Student: On this target, a bare phenylalanine sits on a strand with charged and polar residues all around it. What can a nanobody do with a greasy patch like that? Give me the sequences first.

Tutor: The target is a C6 domain-containing protein from the nematode Steinernema, and the sequence may be one domain of it.

Target: MFLAPALLLLLFSKTGFGCIATKNTPGPVAPTKCNQCGDNIRKHETPEDGVPRKAIERDERRQGADGCNRRVIGCDGVPNAQDLFLQWNLMEAGTTRVEGQFDRVDQELECDAQGRWTILREKEKIPITDVECMSV

Starting nanobody: QVQLVESGGGLVQAGGSLRLSCAASGFPLRDYFSAWYRQAPGKEREWVAAIFGRGSTTKYADSVKGRFTISRDNAKNTVYLQMNSLKPEDTAVYYCYVAYQGAYWGQGTQVTVSA

Backbone model:
């Protein structure tokens, strides 16, 4: 390599080398806090005004192969349950349920580039801030 | 096309009764959590009543217990709120909510209870 005037003549520059193209081609900038999601989901586990909330029984984190965090939140139905679901963002982001099954429900969440836990709903990633489990 | 349409609101004197209806279209209502909420001017939306599963479990806020009854007619795909012994404090916009995989809210119906 030359750096004219390179100063260094020719091939050896202060830019050291073997890899001028690689030195001058930085990889894509990945704007990500997707490994920085914390405990930023409020759990509503106390029954209020007869609302049949129960404890969140599973809250497990892992790192995906892409280096981004994943989280599984879940709960179990009451004995002989007639309904069981997770409700997101105090009724603003829908529910997770298993049709016809009231023993167990789980939802996987993904940490997004802004460090927010998200759920995919109808091809849109929805940031999640609140969860509750209901069973009757 | 999922749609919730509320009706039955209006002006009523204290001690009177109203029946609110929430007709669902685009999905069967029967097994899904359904609820009524209300919002008075300058206040946050508050829960009023809920019906779970196939209608075997109903729950009520303490402020309406004994006066309001939630019910569901699966043949008409409609949720009802029967409101008896109405008080001025019950004045609000009443909203129907159905928890399917999406969150579905009605547009609201005004209830006004005069002294």
């Amino acid at each position: 390599m030359f750096l004219a005037p390179a100063l260094l003549l020719l091939l050896f520059s202060k830019t050291g080398f073997g890899c001028i193209a690689t030195k001058n081609t930085p990889g894509p900038v990945a704007p990500t806090k997707c490994n920085q999601c914390g405990d930023n989901i409020r759990k509503h586990e106390t029954p209020e005004d007869g609302v049949p909330r129960k404890a969140i029984e599973r809250d497990e984190r892992r790192q995906g192969a892409d280096g981004c965090n994943r989280r599984v939140i879940g709960c179990d139905g009451v004995p002989n349950a007639q309904d069981l679901f997770l409700q997101w963002n105090l009724m603003e982001a829908g529910t997770t349920r298993v049709e016809g099954q009231f023993d167990r429900v789980d939802q996987e969440l993904e940490c997004d580039a802004q460090g927010r836990w998200t759920i995919l709903r109808e091809k849109e990633k929805i940031p999640i801030t609140d969860v509750e489990c209901m069973s009757v | 096309q999922v749609q919730l349409v509320e009706s039955g609101g209006g002006l009523v004197q204290a001690g009177g009764s109203l029946r609110l209806s929430c007709a669902a279209s685009g999905f069967p209502l029967r097994d899904y959590f359904s609820a009524w909420y209300r919002q008075a001017p300058g206040k946050e939306r508050e829960w009023v009543a809920a019906i779970f599963g196939r209608g075997s479990t109903t729950k009520y806020a303490d402020s309406v217990k004994g006066r309001f009854t939630i019910s569901r007619d699966n043949a008409k795909n409609t949720v009802y709120l029967q409101m008896n012994s109405l008080k001025p404090e019950d004045t609000a916009v009443y909203y129907c909510y159905v928890a399917y995989q999406g969150a579905y809210w009605g547009q609201g119906t005004q209830v006004t209870v005069s002294a």

Tutor: Residues are numbered straight along each chain, not by an antibody scheme. The phenylalanine is the target's F85. In the starting model, the binder's F33 (CDR1) and F52 (CDR2) both rest on it, while CDR3 runs beside the target's T95. The structures are computed, and so are the verdicts: they come from predicted interface scores, not from measured affinities.

Student: Start with CDR1, then. Could you give me your verdict on F33M: a help, a hindrance, or neither for binding the target?

Tutor: A help, and a large one by prediction, so this mutant becomes the current lead. F33 lies against the target's F85, and M33 does too. What changes is CDR3: the backbone of A99 gains an H-bond to the target's R97, and Q101 pairs backbone to backbone with T95. Perhaps the slimmer, more flexible methionine keeps the greasy contact while letting the neighbouring loop settle.

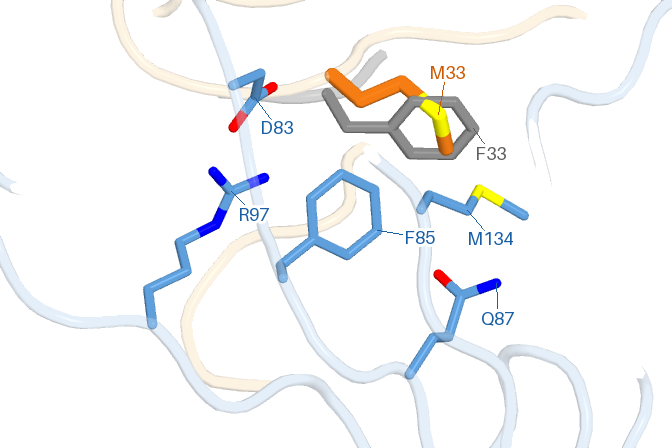
Close-up of F33M, with the old side chain in gray, the new one in orange and target residues including F85 and R97 in blue. In every panel, a dashed line is a polar contact in that particular model; some don't hold up in repeat predictions, and the text doesn't count them.

Student: True or false: the Y32F, Y100F double mutant, one mutation in CDR1 and one in CDR3, would outperform the current lead.

Tutor: False; the two are predicted to tie, so the current lead stays. Y32 lies against the target's R97, and F32 does the same. At 100, the H-bond to T95 comes from the binder's backbone, so it survives the swap. Each mutation removes only a hydroxyl, and neither hydroxyl was making a modelled contact in the lead.

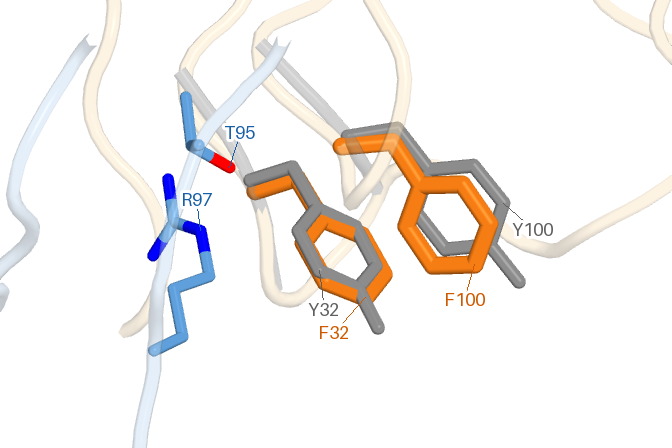
Close-up of Y32F and Y100F beside the target's R97 and T95.

Student: With Y32H and Q101K together, is binding tightened or loosened?

Tutor: Loosened, the model suggests, and the current lead is kept. H32 trades the tyrosine's packing on R97 for an H-bond to it. K101 keeps the backbone pairing with T95. One likely problem is charge: lysine brings a positive group to a stretch where the target already has R97 and R121. The mutations came as a pair, though, so the blame can't be divided.

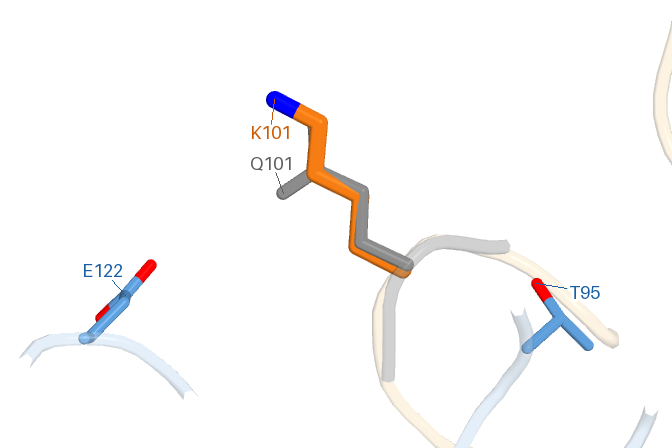
Close-up of Q101K near the target's T95 and E122.

Student: Back to position 100 in CDR3. What is your verdict on Y100T: a help, a hindrance, or neither?

Tutor: A help, by a plain margin in the predictions, and T100 joins the current lead. The backbone H-bond to the target's T95 remains, and a backbone-to-backbone pairing with the same residue joins it. Next door, Q101 now packs against R121. A likely reason is size: threonine is much smaller than tyrosine, which may let the loop lie closer to the strand.

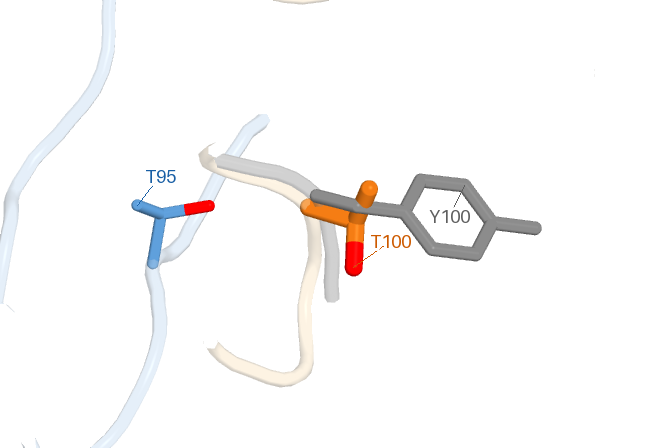
Close-up of Y100T beside the target's T95.

Student: True or false: A103D, further along CDR3, would outperform the current lead.

Tutor: False; it is predicted to underperform, so A103 stays. That alanine sits against the target's E92. D103 actually makes more contacts, with its side chain H-bonding to the backbone of E92, A93 and G94. But it also sets a negative charge beside E92's own, which probably costs more than the new bonds return. Elsewhere, K59 loses its contact with P52, and Y97 its packing on Q87.

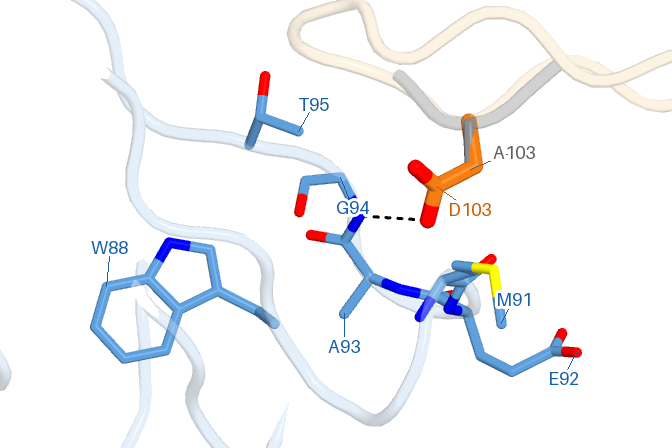
Close-up of A103D among the target's M91, E92, A93 and G94.

Student: With Y32I in CDR1, is binding tightened or loosened?

Tutor: Loosened, according to the prediction, and the current lead keeps Y32. The local contacts don't explain it: in the lead, Y32 only grazes the target's R97, whereas I32 packs against it more fully. Y97 in CDR3 does lose its packing on Q87. One inference is that a flat aromatic ring suits an arginine's positive charge better than a branched aliphatic chain.

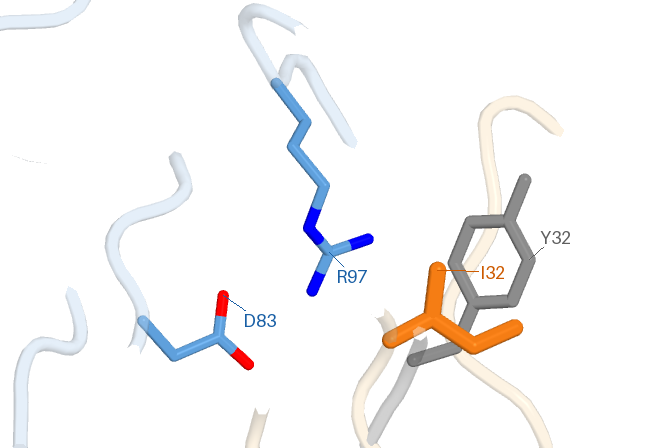
Close-up of Y32I near the target's R97 and D83.

Student: And A99L, in the middle of CDR3: a help, a hindrance, or neither?

Tutor: A hindrance, and a severe one by prediction; the current lead stands. A99 gives a backbone H-bond to the target's R97. With leucine there, the model can no longer settle on a reliable placement, so there are no new contacts to read. Leucine is considerably bulkier than alanine, and there may simply be no room for it where the loop runs close to the target.

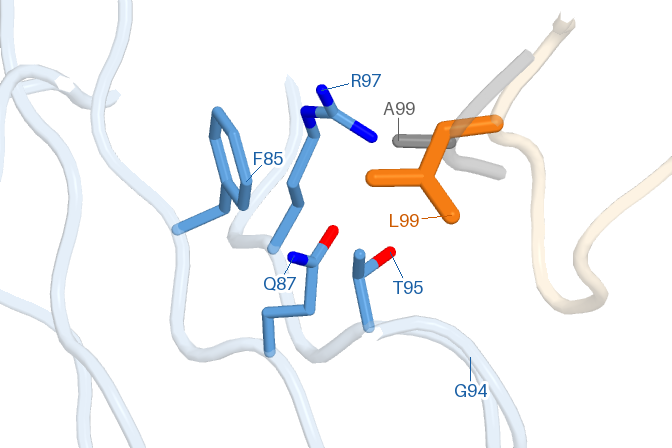
Close-up of A99L near the target's F85, T95 and R97.

Student: True or false: M33D with Y97L would outperform the current lead.

Tutor: False; it is predicted to fall far behind, and the lead is unchanged. M33 covers the target's F85, while Y97, in CDR3, packs on Q87 and M91 and H-bonds to Q87. The mutant's binding mode can't be modelled with confidence. Aspartate is a poor partner for a greasy ring, and leucine can't make a side-chain H-bond. Either loss could matter, and the pair doesn't say which one does.

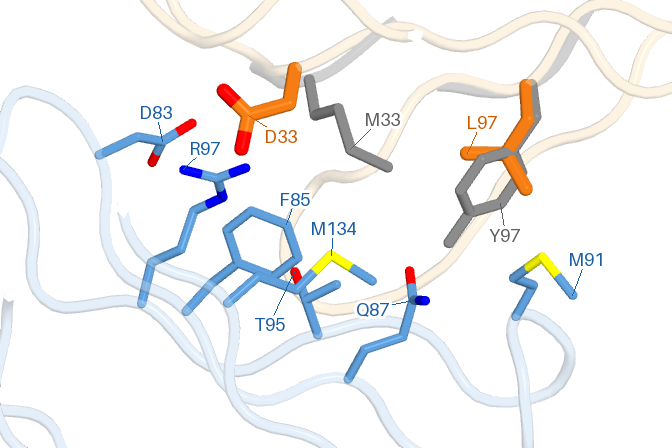
Close-up of M33D and Y97L, laid onto the earlier design's pose, near the target's F85, Q87 and M91.

Student: Now CDR2. With F52L and T57V, is binding tightened or loosened?

Tutor: Loosened, and by a wide margin in the predictions, so F52 and T57 stay in the current lead. F52 is the broadest contact here, touching the target's P52, D83, F85, M134 and V136. T57 H-bonds to Q82 and packs on V136. The mutant gets no dependable model. Leucine covers less surface than phenylalanine, and valine can't H-bond through its side chain, but the two effects aren't separated.

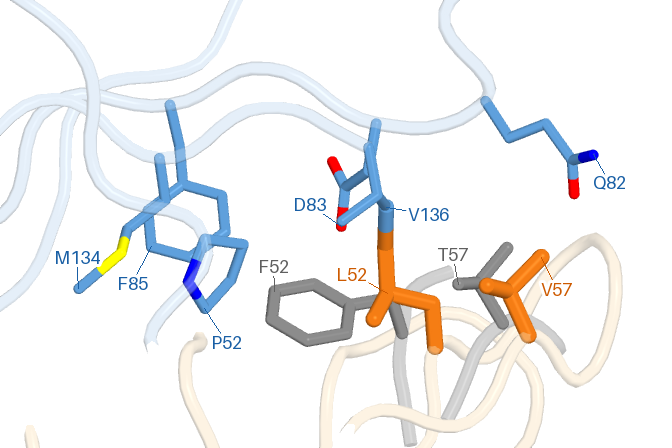
Close-up of F52L and T57V near the target's P52, Q82, F85 and V136.

Student: What about Q101D with A103G, both in CDR3: a help, a hindrance, or neither?

Tutor: Neither, really; the prediction is a tie, and the current lead stays. D101 keeps the backbone pairing with T95 but loses Q101's packing on R121. G103 gives up alanine's contact with E92 and just brushes G94. Meanwhile A99 gains packing on F85. Small losses and a small gain may roughly cancel.

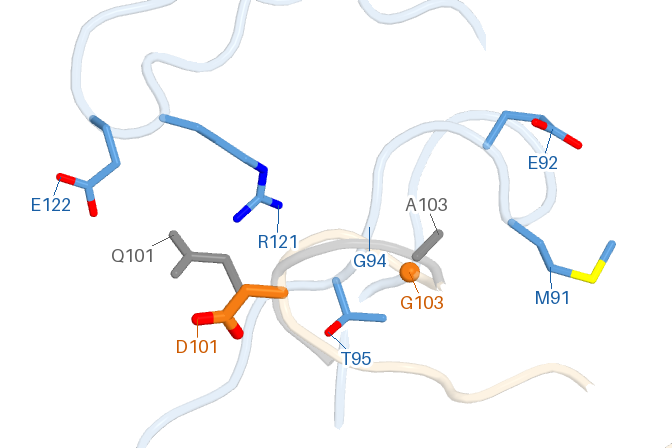
Close-up of Q101D and A103G near the target's E92, G94, T95 and R121.

Student: True or false: F52Y with Q101W would outperform the current lead.

Tutor: False; it is expected to underperform, and the lead holds. Y52 still packs on the target's P52, F85 and V136, but no longer on D83 or M134. W101 H-bonds to E122, and its backbone bonds to R121, yet the backbone pairing with T95 is gone. Tryptophan's bulk may push the loop out of register, though the tyrosine could share the blame.

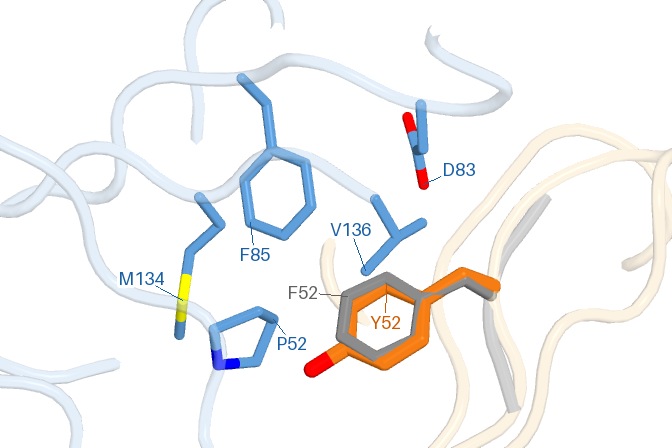
Close-up of F52Y near the target's P52, D83, F85, M134 and V136.

Student: With T100F, is binding tightened or loosened?

Tutor: Loosened, by the prediction, so T100 remains in the current lead. Both backbone links to the target's T95 survive. The losses are next door: A99's backbone H-bond to R97, and Q101's packing on R121. A large ring at 100 seems to unsettle its neighbours, in keeping with the gain seen when tyrosine gave way to threonine.

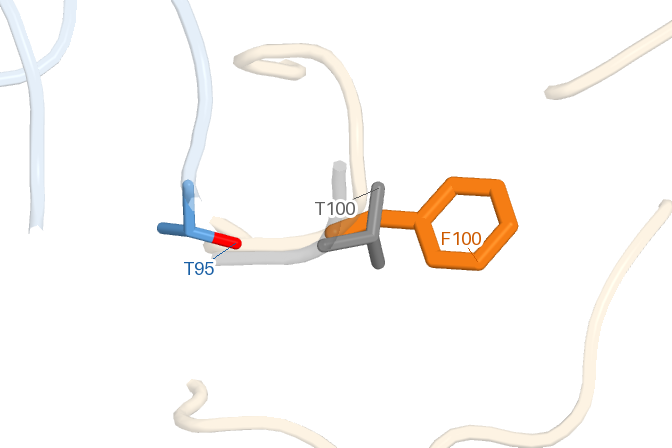
Close-up of T100F beside the target's T95.

Student: Your verdict on F52K with T57Y in CDR2: a help, a hindrance, or neither?

Tutor: A hindrance, and a large one by prediction; the current lead is untouched. Again the model finds no trustworthy placement. Lysine would put a charge where F52 meets the greasy F85, M134 and V136, and tyrosine is much larger than the threonine that bonds to Q82. Which of the two does more harm is left open.

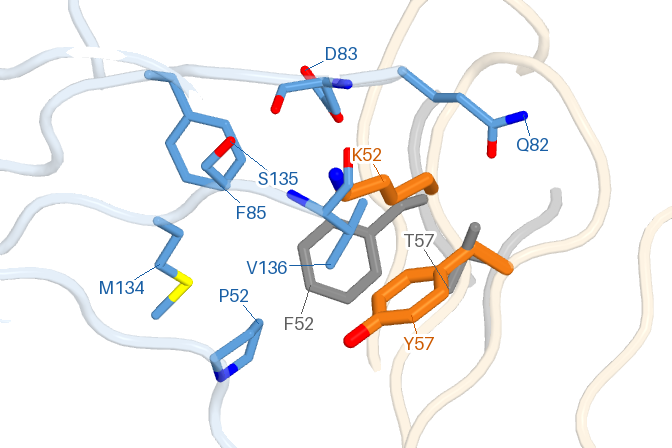
Close-up of F52K and T57Y, laid onto the earlier design's pose, near the target's Q82, F85, M134 and V136.

Student: True or false: G53K, also in CDR2, would outperform the current lead.

Tutor: False; it is predicted to do far worse, so G53 stays. The glycine's backbone H-bonds to the target's D83. K53 loses that bond and packs on D83 and F102 instead, while F52 slips off D83 and K59 off P52. Opposite charges beside D83 don't rescue it, perhaps because any side chain here crowds a tight spot.

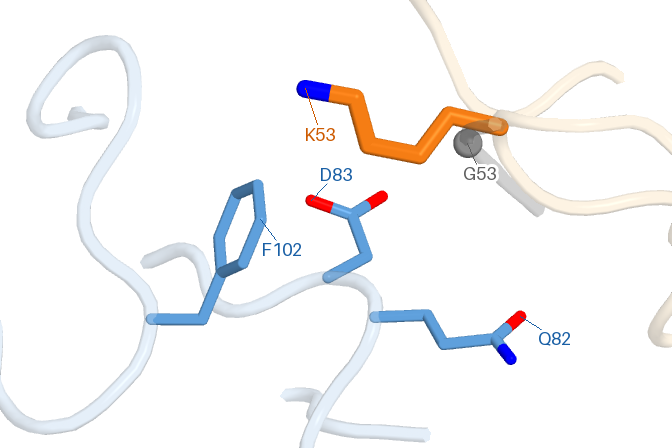
Close-up of G53K near the target's Q82, D83 and F102.

Student: With G102R and A103G in CDR3, is binding tightened or loosened?

Tutor: Tightened, by a plain margin in the predictions, and this mutant becomes the current lead. G102 hardly met the target, just grazing G94; R102 forms a salt bridge with E122. G103 gives up alanine's contact with E92. A99 also gains packing on F85 and a backbone H-bond to T95. The new pair of opposite charges is the likeliest reason, but R102 wasn't tried alone.

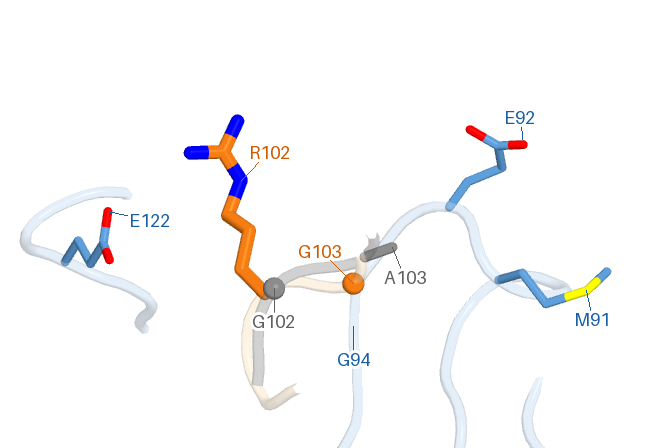
Close-up of G102R and A103G near the target's E92, G94 and E122.

Student: So which design comes out on top?

Tutor: That last one, with M33, T100, R102 and G103. It is predicted to be far better than the start, with a confidently modelled interface.

Final design: QVQLVESGGGLVQAGGSLRLSCAASGFPLRDYMSAWYRQAPGKEREWVAAIFGRGSTTKYADSVKGRFTISRDNAKNTVYLQMNSLKPEDTAVYYCYVATQRGYWGQGTQVTVSA

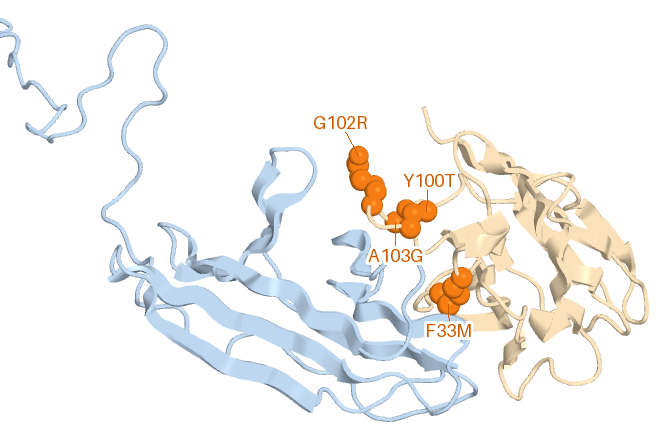
The whole final complex, with the target in pale blue, the binder in pale orange and the side chains that differ from the start as orange spheres.

Student: What does this target want from a binder, then?

Tutor: The predictions favor greasy cover over F85: methionine at 33, and phenylalanine at 52, which also reaches P52 and V136. Every change at 52 came out worse, though always with a partner mutation. Keep glycine at 53, where the backbone bonds to D83. T57 and Y97 look worth keeping for their H-bonds to Q82 and Q87, though neither was tested alone.

Along T95, the predictions favor a slim CDR3: alanine at 99 and threonine, not a large aromatic, at 100. At 101, glutamine is the safe choice; lysine and tryptophan appeared only in losing pairs, and aspartate in a tie. At 102, arginine can answer E122. At 103, stay small and avoid a negative charge beside E92. At 32, keep an aromatic ring such as tyrosine near R97; phenylalanine came out level, in a pair. Above all, avoid charge against the greasy patch and bulk where the loops run close.